User: The target is the protein component of bacterial ribonuclease P, and the site mixes lysines and arginines with aromatic side chains. How does an antibody Fv accommodate so much positive charge while covering the greasy surface in between?

Target sequence: MEQTLGKPERLNKRDFRYTKWAKAGRTPHFLLFKSKNEMSMKRFGVVVSRKVKGAVKRNRIKRLLREFFRLNKQLFGECVNYSVRVTRMPSSVTWDTVSREMQSLVVKAVKE

Starting Fv: VH: EVQLVQSGAEVKKPGASVKVSCKASGYTIEEYPTYWVRQAPGQGLEWIGEILALLDIDNFNEKFKSRATLTVDTSTSTAYLELSSLRSEDTAVYYCARRGEEAYWGQGTLVTVSS VL: DIQMTQSPSSLSASVGDRVTITCKASQNIRSYLAWFQQKPGKAPKGLIRSATTLLSGVPSRFSGSGSGTDFTLTISSLQPEDFATYYCQQGYSDEITFGQGTKVEIK

Folding the sequences together gives this model.
């Protein structure tokens, strides 16, 4: 149950409307943003930059990033919305490459 | 203090385009959504769309989606609404607003579309 | 698309009266409801967000209540500066929509 990404944990357009957003960190392929939420939960969304082409790779990286959040919820802060932007496609779109980069990004961003 | 100052009134012919500016001060424009709303004479409020530049997100009322473009120039702290293929029913006061936990509105820009 | 219906369309009241305006959503919008005040010739001004939360600088005579589909704006003791049109606005769905407005006139 805690390892799933249910509807309450997915960001939707209304979640971007009512709060200030701030950069939380960056890596070569990802930007992380955060905002407060008034829920006792962690929420997550993925945006792929329009400049990143290839429908198959775009869908694959979104799926891997959502899976990273689902499997690593303990790395994320409570009462915070997180949004990840894919700014550049990794040369290898695999679980290993995506999860390692994301882990370093999230651990650094949340420790602050 | 937060302020939103819009460009002046415009008169346009049907088929033309208009670009309304909204200069923000007192906050970082890309960190908050910017709304666009219009109000035809004697009518209520109608939402056009929103842009959150930091996250590269925009969202539109379907009615305007094919004709409206929202942009933000972070170097000048200015949001823009461009509306193309104008019709007489586009005559309205156009407002920008900053959302977030508080709501701040520009003063409005009258756009008149007449032959 | 979520329709927002306000009642009444207009009302007349005296200074000191308790004024109540209702707003009904065509679907459950939880508490994603805002209230705005607009005076003639002026931009709208925010009053309430999240159905019940007063914005900064808004007099305490204004209050909001409700959740789901039925919402209420109350002015506990109407003042001369409260002559205006009031709008509700849902922000739950992808497309934001406003109620048609309620004009409050002072007798």
């Amino acid at each position: 149950m805690e390892q799933t990404l249910g509807k309450p944990e997915r960001l939707n357009k209304r979640d971007f409307r009512y709060t200030k957003w701030a950069k939380a960190g960056r890596t070569p392929h990802f930007l992380l943003f955060k905002s407060k939420n008034e829920m006792s939960m962690k929420r997550f969304g993925v945006v792929v930059s329009r400049k990143v082409k290839g429908a198959v790779k775009r869908n694959r990286i979104k799926r891997l990033l959502r899976e990273f959040f689902r499997l690593n919820k303990q790395l994320f802060g409570e009462c915070v919305n997180y949004s990840v932007r894919v700014t550049r496609m990794p040369s290898s779109v695999t679980w290993d490459t995506v999860s390692r980069e994301m882990q370093s990004l999230v651990v650094k961003a949340v420790k602050e | 203090e937060v302020q939103l100052v819009q460009s002046g009134a415009e008169v346009k012919k049907p088929g033309a385009s208009v670009k309304v500016s909204c200069k923000a001060s007192g906050y970082t424009i890309e960190e908050y959504p910017t709304y666009w709303v219009r109000q035809a004479p004697g009518q209520g409020l109608e939402w056009i769309g929103e842009i959150l530049a930091l996250l590269d997100i925009d969202n539109f009322n379907e009615k305007f989606k094919s004709r409206a473009t929202l942009t933000v120039d972070t170097s000048t702290s200015t949001a823009y609404l461009e509306l193309s293929s104008l019709r007489s029913e586009d005559t309205a006061v156009y407002y920008c607003a900053r959302r977030g936990e508080e709501a701040y509105w520009g003063q409005g820009t009258l756009v008149t579309v007449s032959s | 698309d979520i329709q927002m219906t306000q009642s009444p369309s207009s009302l007349s009241a005296s200074v000191g009266d308790r004024v109540t305006i209702t707003c009904k959503a065509s679907q459950n919008i939880r508490s994603y409801l805002a209230w705005f005040q607009q005076k003639p010739g002026k931009a709208p001004k925010g009053l309430i967000r999240s159905a019940t939360t007063l914005l900064s600088g808004v007099p305490s005579r204004f209050s909001g209540s409700g959740s789901g589909t039925d919402f209420t704006l109350t002015i506990s003791s109407l003042q001369p500066e409260d002559f205006a049109t009031y709008y509700c606005q849902q922000g739950y769905s992808d497309e934001i929509t406003f109620g048609q407005g309620t004009k409050v006139e002072i007798k």

Reply: The starting design meets target Lys20 with heavy Glu31 and target Arg17 with heavy Glu50. Its heavy CDR-H2 loop covers target Phe16, Trp21 and Phe33, while the light CDR-L3 backbone hydrogen bonds to target Arg14, Arg17 and Tyr18. Numbering runs sequentially along each chain. All structures here are computed, as are the effects on binding, and none has been tested by experiment.

User: The first trial is heavy R99M, in CDR-H3, where the arginine rests against target Tyr18. What happens?

Reply: Computed binding stays about level, so the starting design remains the baseline. Methionine only grazes target Arg17, and heavy Gly100 loses its backbone hydrogen bond to that residue. Meanwhile heavy Tyr32 reaches target Thr19, and heavy Asp56 pairs with target Arg50. The gains and losses may offset each other.

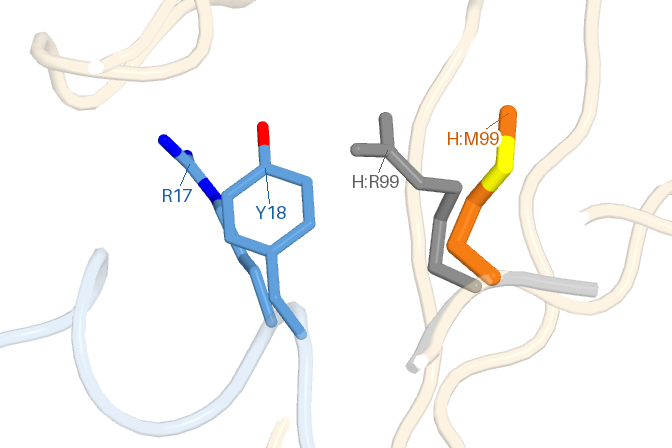
Heavy R99M beside target Arg17 and Tyr18, with the old side chain gray, the new one orange and target residues blue. Dashes in these pictures mark polar contacts in a single prediction; only those that persist from model to model count as bonds in the text.

User: Light Arg30, in CDR-L1, sits near the like charge of target Arg14. What does light R30W do?

Reply: It is predicted to be tolerated, without real gain, and is not kept. Tryptophan finds no lasting contact, and the heavy Gly100 hydrogen bond again disappears. The neighboring positive charges seem to cost little.

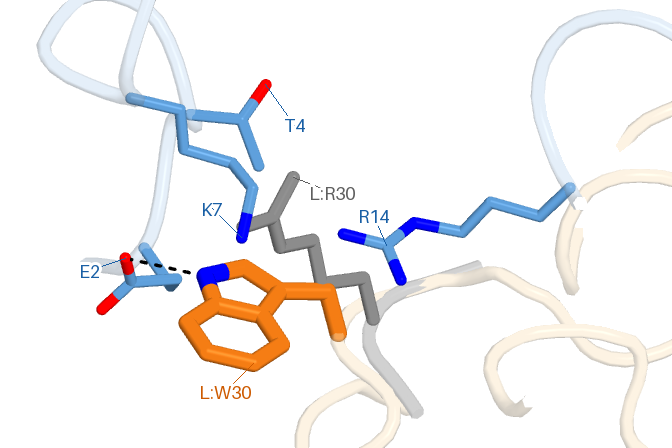
Light R30W with target Glu2, Thr4, Lys7 and Arg14.

User: Now take heavy Y32E, heavy G100I and light D94Y together. Heavy Tyr32 lies against target Lys20, heavy Gly100 bonds to the Arg17 backbone, and light Asp94 touches Lys13 while its backbone bonds to Arg17.

Reply: The modelled interaction gets weaker, and the baseline stands. Heavy Glu32 only brushes target Thr19 and Lys20, heavy Ile100 has no stable partner, and light Tyr94 keeps the aspartate's contacts. Heavy Asn59 also leaves target Lys13. Lost packing at heavy 32 could contribute, but the edits cannot be judged separately.

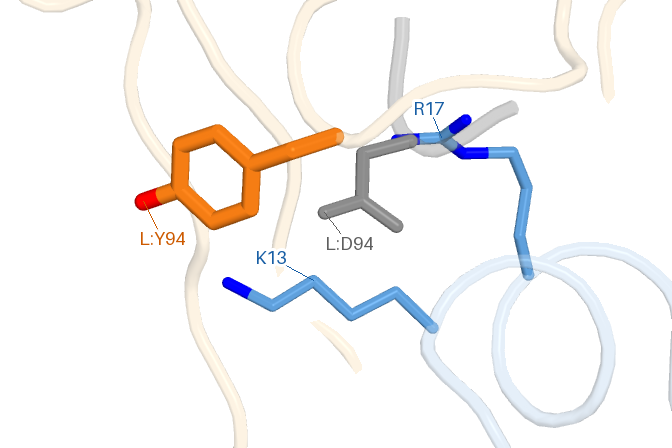
Light D94Y with target Lys13 and Arg17.

User: Heavy Pro33, in CDR-H1, leans on target Arg17. How does heavy P33T fare?

Reply: Computed binding goes up, and this becomes the baseline. Threonine keeps the Arg17 contact and adds a hydrogen bond to the backbone of target Phe16. Its hydroxyl is a donor that proline lacks, which probably outweighs the loss of the heavy Gly100 hydrogen bond.

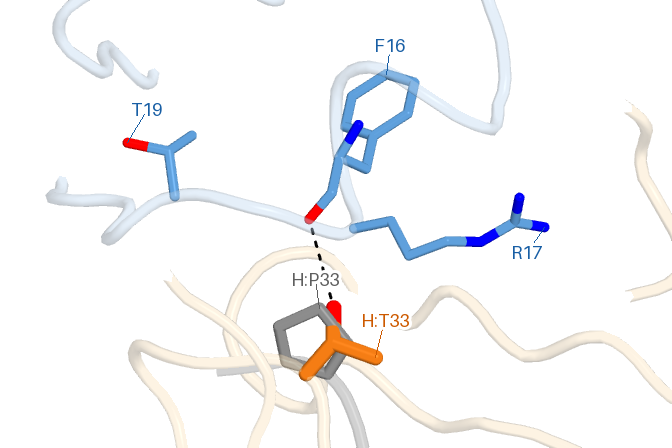
Heavy P33T with target Phe16, Arg17 and Thr19.

User: What about heavy L55I? This CDR-H2 leucine touches target Phe16, Trp21 and Phe33, and its backbone bonds to Arg85.

Reply: The edit is predicted to be advantageous and is carried forward. Isoleucine gives up that backbone bond but keeps the aromatic contacts and reaches target Val47. Heavy Ile57 now meets Val47 too, and heavy Asp56 forms a salt bridge with target Arg85. Branching closer to the backbone may seat the loop more snugly on this hydrophobic patch.

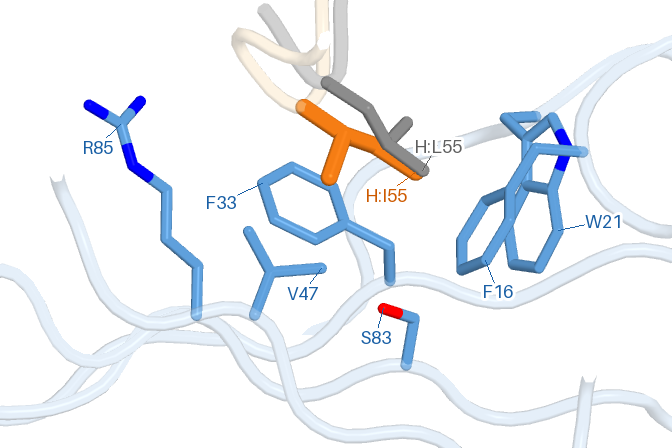
Heavy L55I with target Phe16, Trp21, Phe33, Val47, Ser83 and Arg85.

User: Next door, heavy Leu54 contacts target Trp21, Ala22 and Phe33. What follows from heavy L54W?

Reply: Computed binding falls sharply, so leucine stays. Tryptophan touches target Ala22, Lys23 and Phe33 and makes a backbone bond to Arg85, but it loses Trp21. The large ring probably cannot fit where leucine nestles, and its new contacts seem a poor substitute.

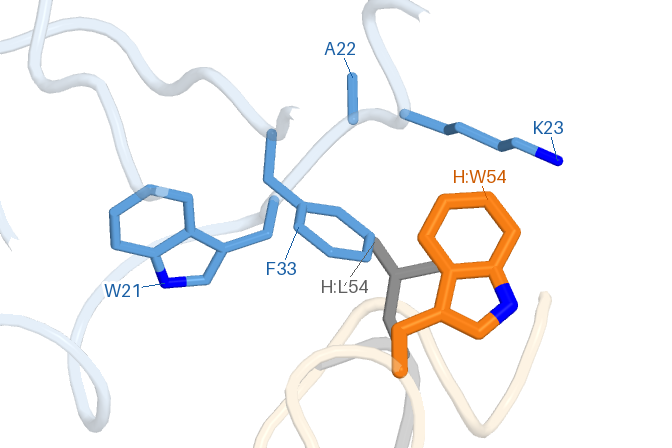
Heavy L54W with target Trp21, Ala22, Lys23 and Phe33.

User: Light Gly91, in CDR-L3, hydrogen bonds through its backbone to target Arg17 and Tyr18. What does light G91L bring?

Reply: A weaker modelled interaction, and the edit is dropped. The Arg17 bond survives, but the Tyr18 bond goes. Heavy Thr33 also loses its packing with target Arg17, heavy Arg99 with Tyr18, and light Asp94 with Lys13. Such scattered losses suggest that the added side chain crowds the interface.

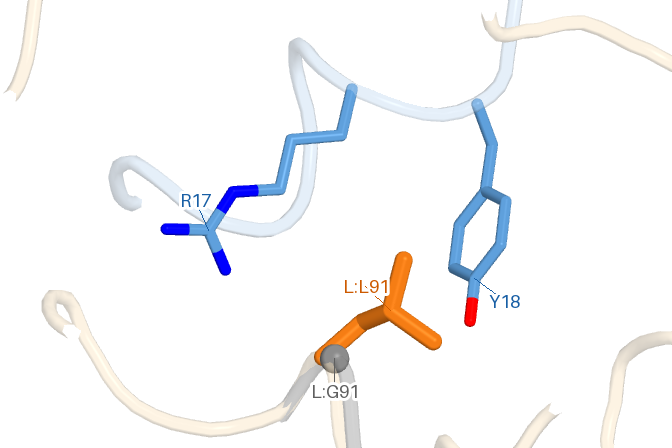
Light G91L with target Arg17 and Tyr18.

User: And light D94N, at the aspartate that touches target Lys13 and bonds to Arg17 through its backbone?

Reply: Computed binding hardly moves, and the baseline is unchanged. Asparagine preserves those contacts, and heavy Asn59 hydrogen bonds to target Lys13. The negative charge appears dispensable here, even beside a lysine.

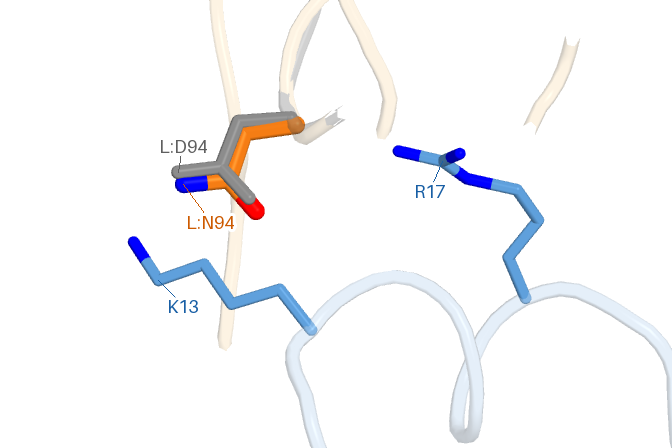
Light D94N with target Lys13 and Arg17.

User: The next trial combines heavy Y32H, heavy E101S and light Y32E. Heavy Tyr32 contacts target Lys20, heavy Glu101 sits near the like-charged target Glu38, and light Tyr32 lies against target Arg14 and Tyr18.

Reply: The combination is predicted to be severely damaging and is discarded. Heavy His32 still meets Lys20, and heavy Ser101 makes no consistent contact. Light Glu32 leaves Arg14 and only skims Tyr18, while light Gly91 loses its bond to Tyr18. Removing the light chain's aromatic ring is a plausible cause, though this trial does not isolate it.

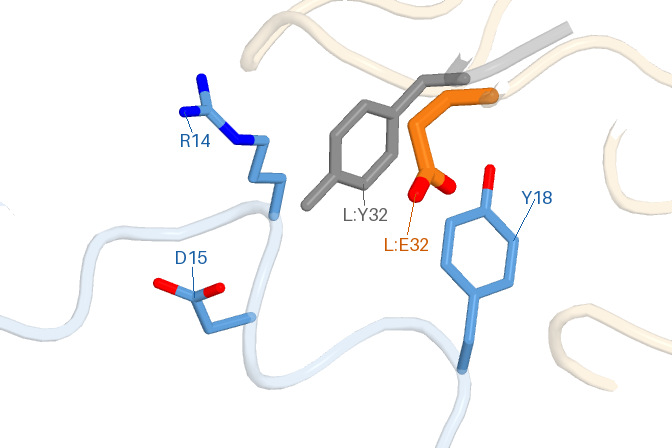
Light Y32E with target Arg14, Asp15 and Tyr18.

User: Light D94G removes the side chain that touches target Lys13. Does that matter?

Reply: The modelled interaction is about as strong as before, and the baseline keeps aspartate. Glycine loses the Lys13 contact, and light Tyr32 slips off target Tyr18, but the backbone bond to Arg17 persists. As with asparagine, the main chain seems to do the useful work.

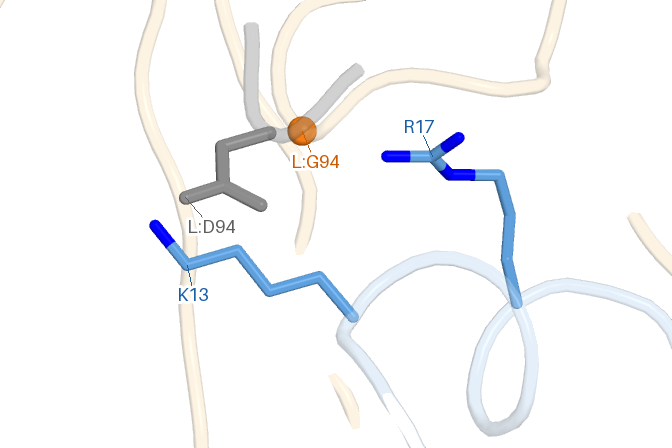
Light D94G with target Lys13 and Arg17.

User: Back at light Gly91, with its backbone bonds to target Arg17 and Tyr18, what is the effect of light G91F?

Reply: Computed binding goes down steeply, and glycine is retained. Phenylalanine does lie against Tyr18, but the hydrogen bond to that residue is lost, as is its contact with light Tyr32. The ring probably intrudes on an already close fit.

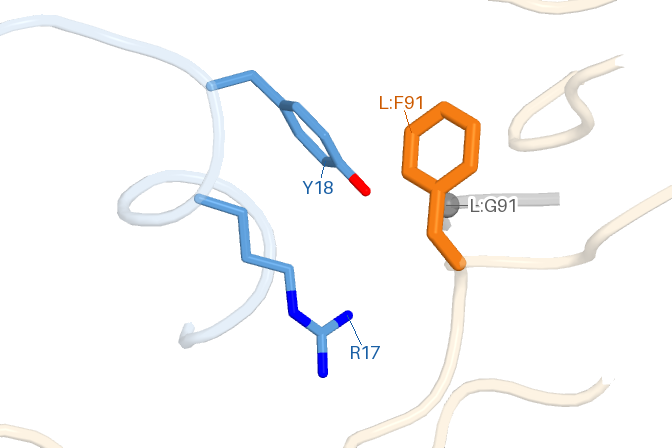
Light G91F with target Arg17 and Tyr18.

User: Consider heavy I57K, heavy D58E and light S93D together. In the baseline, heavy Ile57 touches target Phe16 and Val47, heavy Asp58 pairs with Arg50, and the light Ser93 backbone bonds to Arg17.

Reply: The modelled interaction gets much weaker, so none is adopted. Heavy Glu58 and light Asp93 keep their predecessors' contacts, and light Asp94 gains a salt bridge with target Lys13. However, heavy Lys57 loses Val47, and heavy Asp56 parts from target Arg85. A lysine on a greasy patch ringed by arginines is the likeliest culprit, although the other edits may contribute.

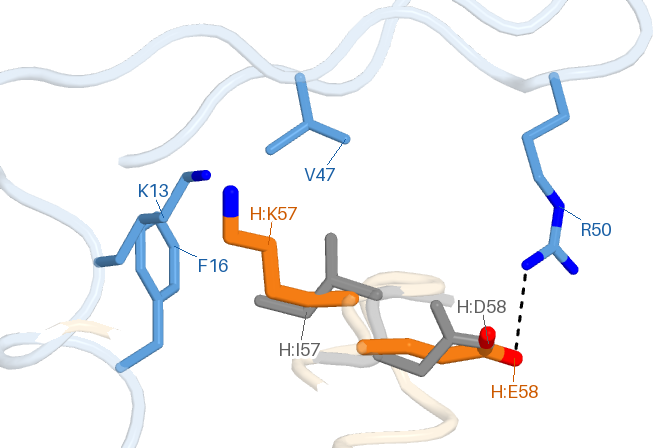
Heavy I57K and D58E with target Lys13, Phe16, Val47 and Arg50.

User: Light Tyr32 rests on target Arg14 and Tyr18. How does light Y32W compare?

Reply: It is predicted to be tolerated but no better, so tyrosine remains. Tryptophan covers the same residues, and target Tyr18 trades its hydrogen bond with light Gly91 for one with light Gln89. Either ring appears to suit this surface.

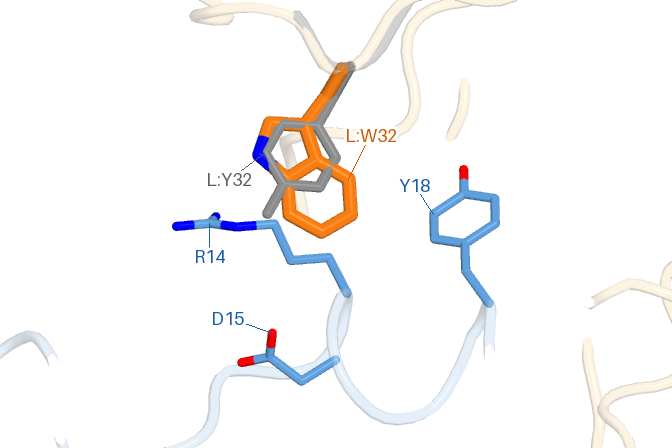
Light Y32W with target Arg14, Asp15 and Tyr18.

User: What of heavy Y35E, R99L and G100A together? Heavy Tyr35 has no persistent target contact, Arg99 leans on target Tyr18, and Gly100 by now only grazes target Arg17 and Tyr18.

Reply: Computed binding rises, and the whole set enters the baseline. Heavy Glu35 lightly touches Arg17, Leu99 brushes Arg17 and Tyr18, and Ala100 settles against Tyr18. Heavy Tyr32 also reaches target Thr19, and heavy Asn59 bonds to Lys13. Adding an acid and removing a base near target Arg17 may improve the electrostatics, but no single edit can take the credit.

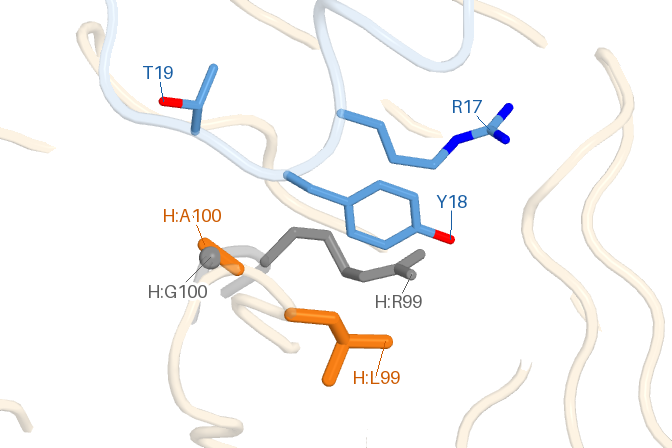
Heavy R99L and G100A with target Arg17, Tyr18 and Thr19.

User: Light G91E puts an acid at the glycine whose backbone bonds to target Arg17 and Tyr18. What is the result?

Reply: It is predicted to be damaging and is left out. Glutamate keeps those bonds and adds contact with Tyr18, while heavy Asn59 loses its bond to target Lys13. The contacts alone hardly explain the drop. Since leucine and phenylalanine also fare worse, the position probably needs glycine's small size or backbone freedom.

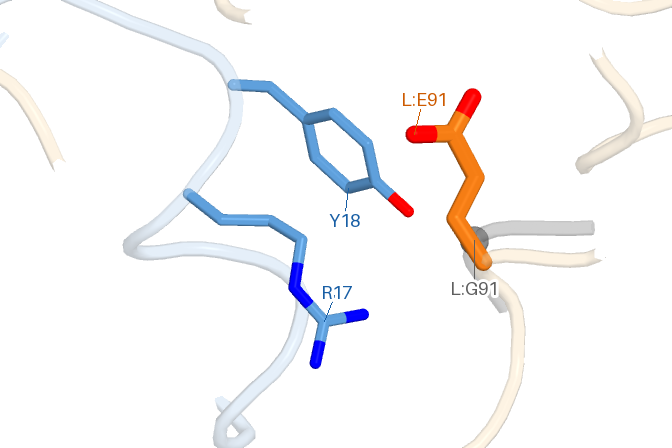
Light G91E with target Arg17 and Tyr18.

User: Heavy A100G takes away the methyl group that meets target Tyr18. What changes?

Reply: Computed binding is essentially unchanged, and alanine stays. Glycine has only slight contact with Tyr18, and light Tyr32 loses hold of that ring, but heavy Leu99 moves against it. This suggests that the earlier gain owes more to heavy Y35E, R99L or their combination than to alanine.

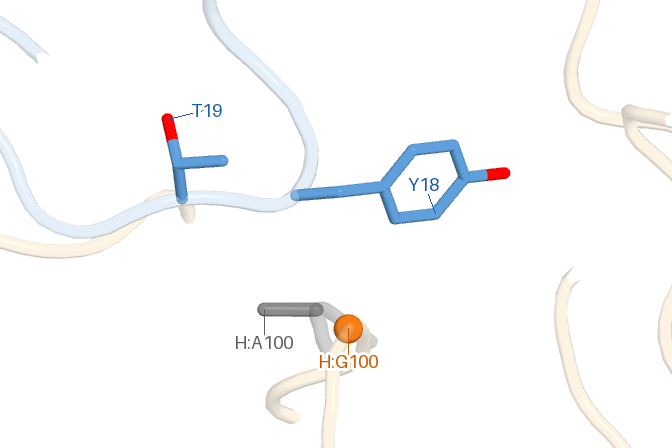
Heavy A100G with target Tyr18 and Thr19.

User: Which design is best overall, and what does this target want from a binder?

Reply: The best carries heavy P33T, Y35E, L55I, R99L and G100A, with the light chain unchanged. Its predicted binding is far stronger than the starting design's, and its interface is modelled with confidence.

Final Fv: VH: EVQLVQSGAEVKKPGASVKVSCKASGYTIEEYTTEWVRQAPGQGLEWIGEILALIDIDNFNEKFKSRATLTVDTSTSTAYLELSSLRSEDTAVYYCARLAEEAYWGQGTLVTVSS VL: DIQMTQSPSSLSASVGDRVTITCKASQNIRSYLAWFQQKPGKAPKGLIRSATTLLSGVPSRFSGSGSGTDFTLTISSLQPEDFATYYCQQGYSDEITFGQGTKVEIK

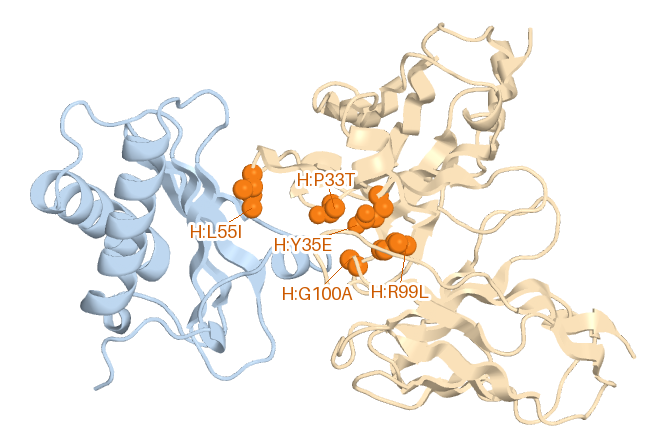
The whole final complex, with the target pale blue, the binder pale orange and side chains that differ from the start as orange spheres.

The predictions favor aliphatic side chains at heavy 52, 54, 55 and 57 over target Phe16, Trp21, Phe33 and Val47, particularly leucine at 54 and isoleucine at 55. Around them, heavy Glu31, Glu50, Asp56 and Asp58 pair with the target's basic residues. Target Arg17 is the hub, held by heavy Glu50, the light CDR-L3 backbone and heavy Thr33, which also bonds to the Phe16 backbone.

They also favor glycine at light 91, an aromatic ring at light 32, and heavy Glu35 together with Leu99, while light 30 and 94 allow some variation. They argue against bulk at light 91, tryptophan at heavy 54 and, less certainly, lysine at heavy 57 or an acid in place of either chain's Tyr32. Even on this basic surface, added negative charge appears useful only where it preserves the fit.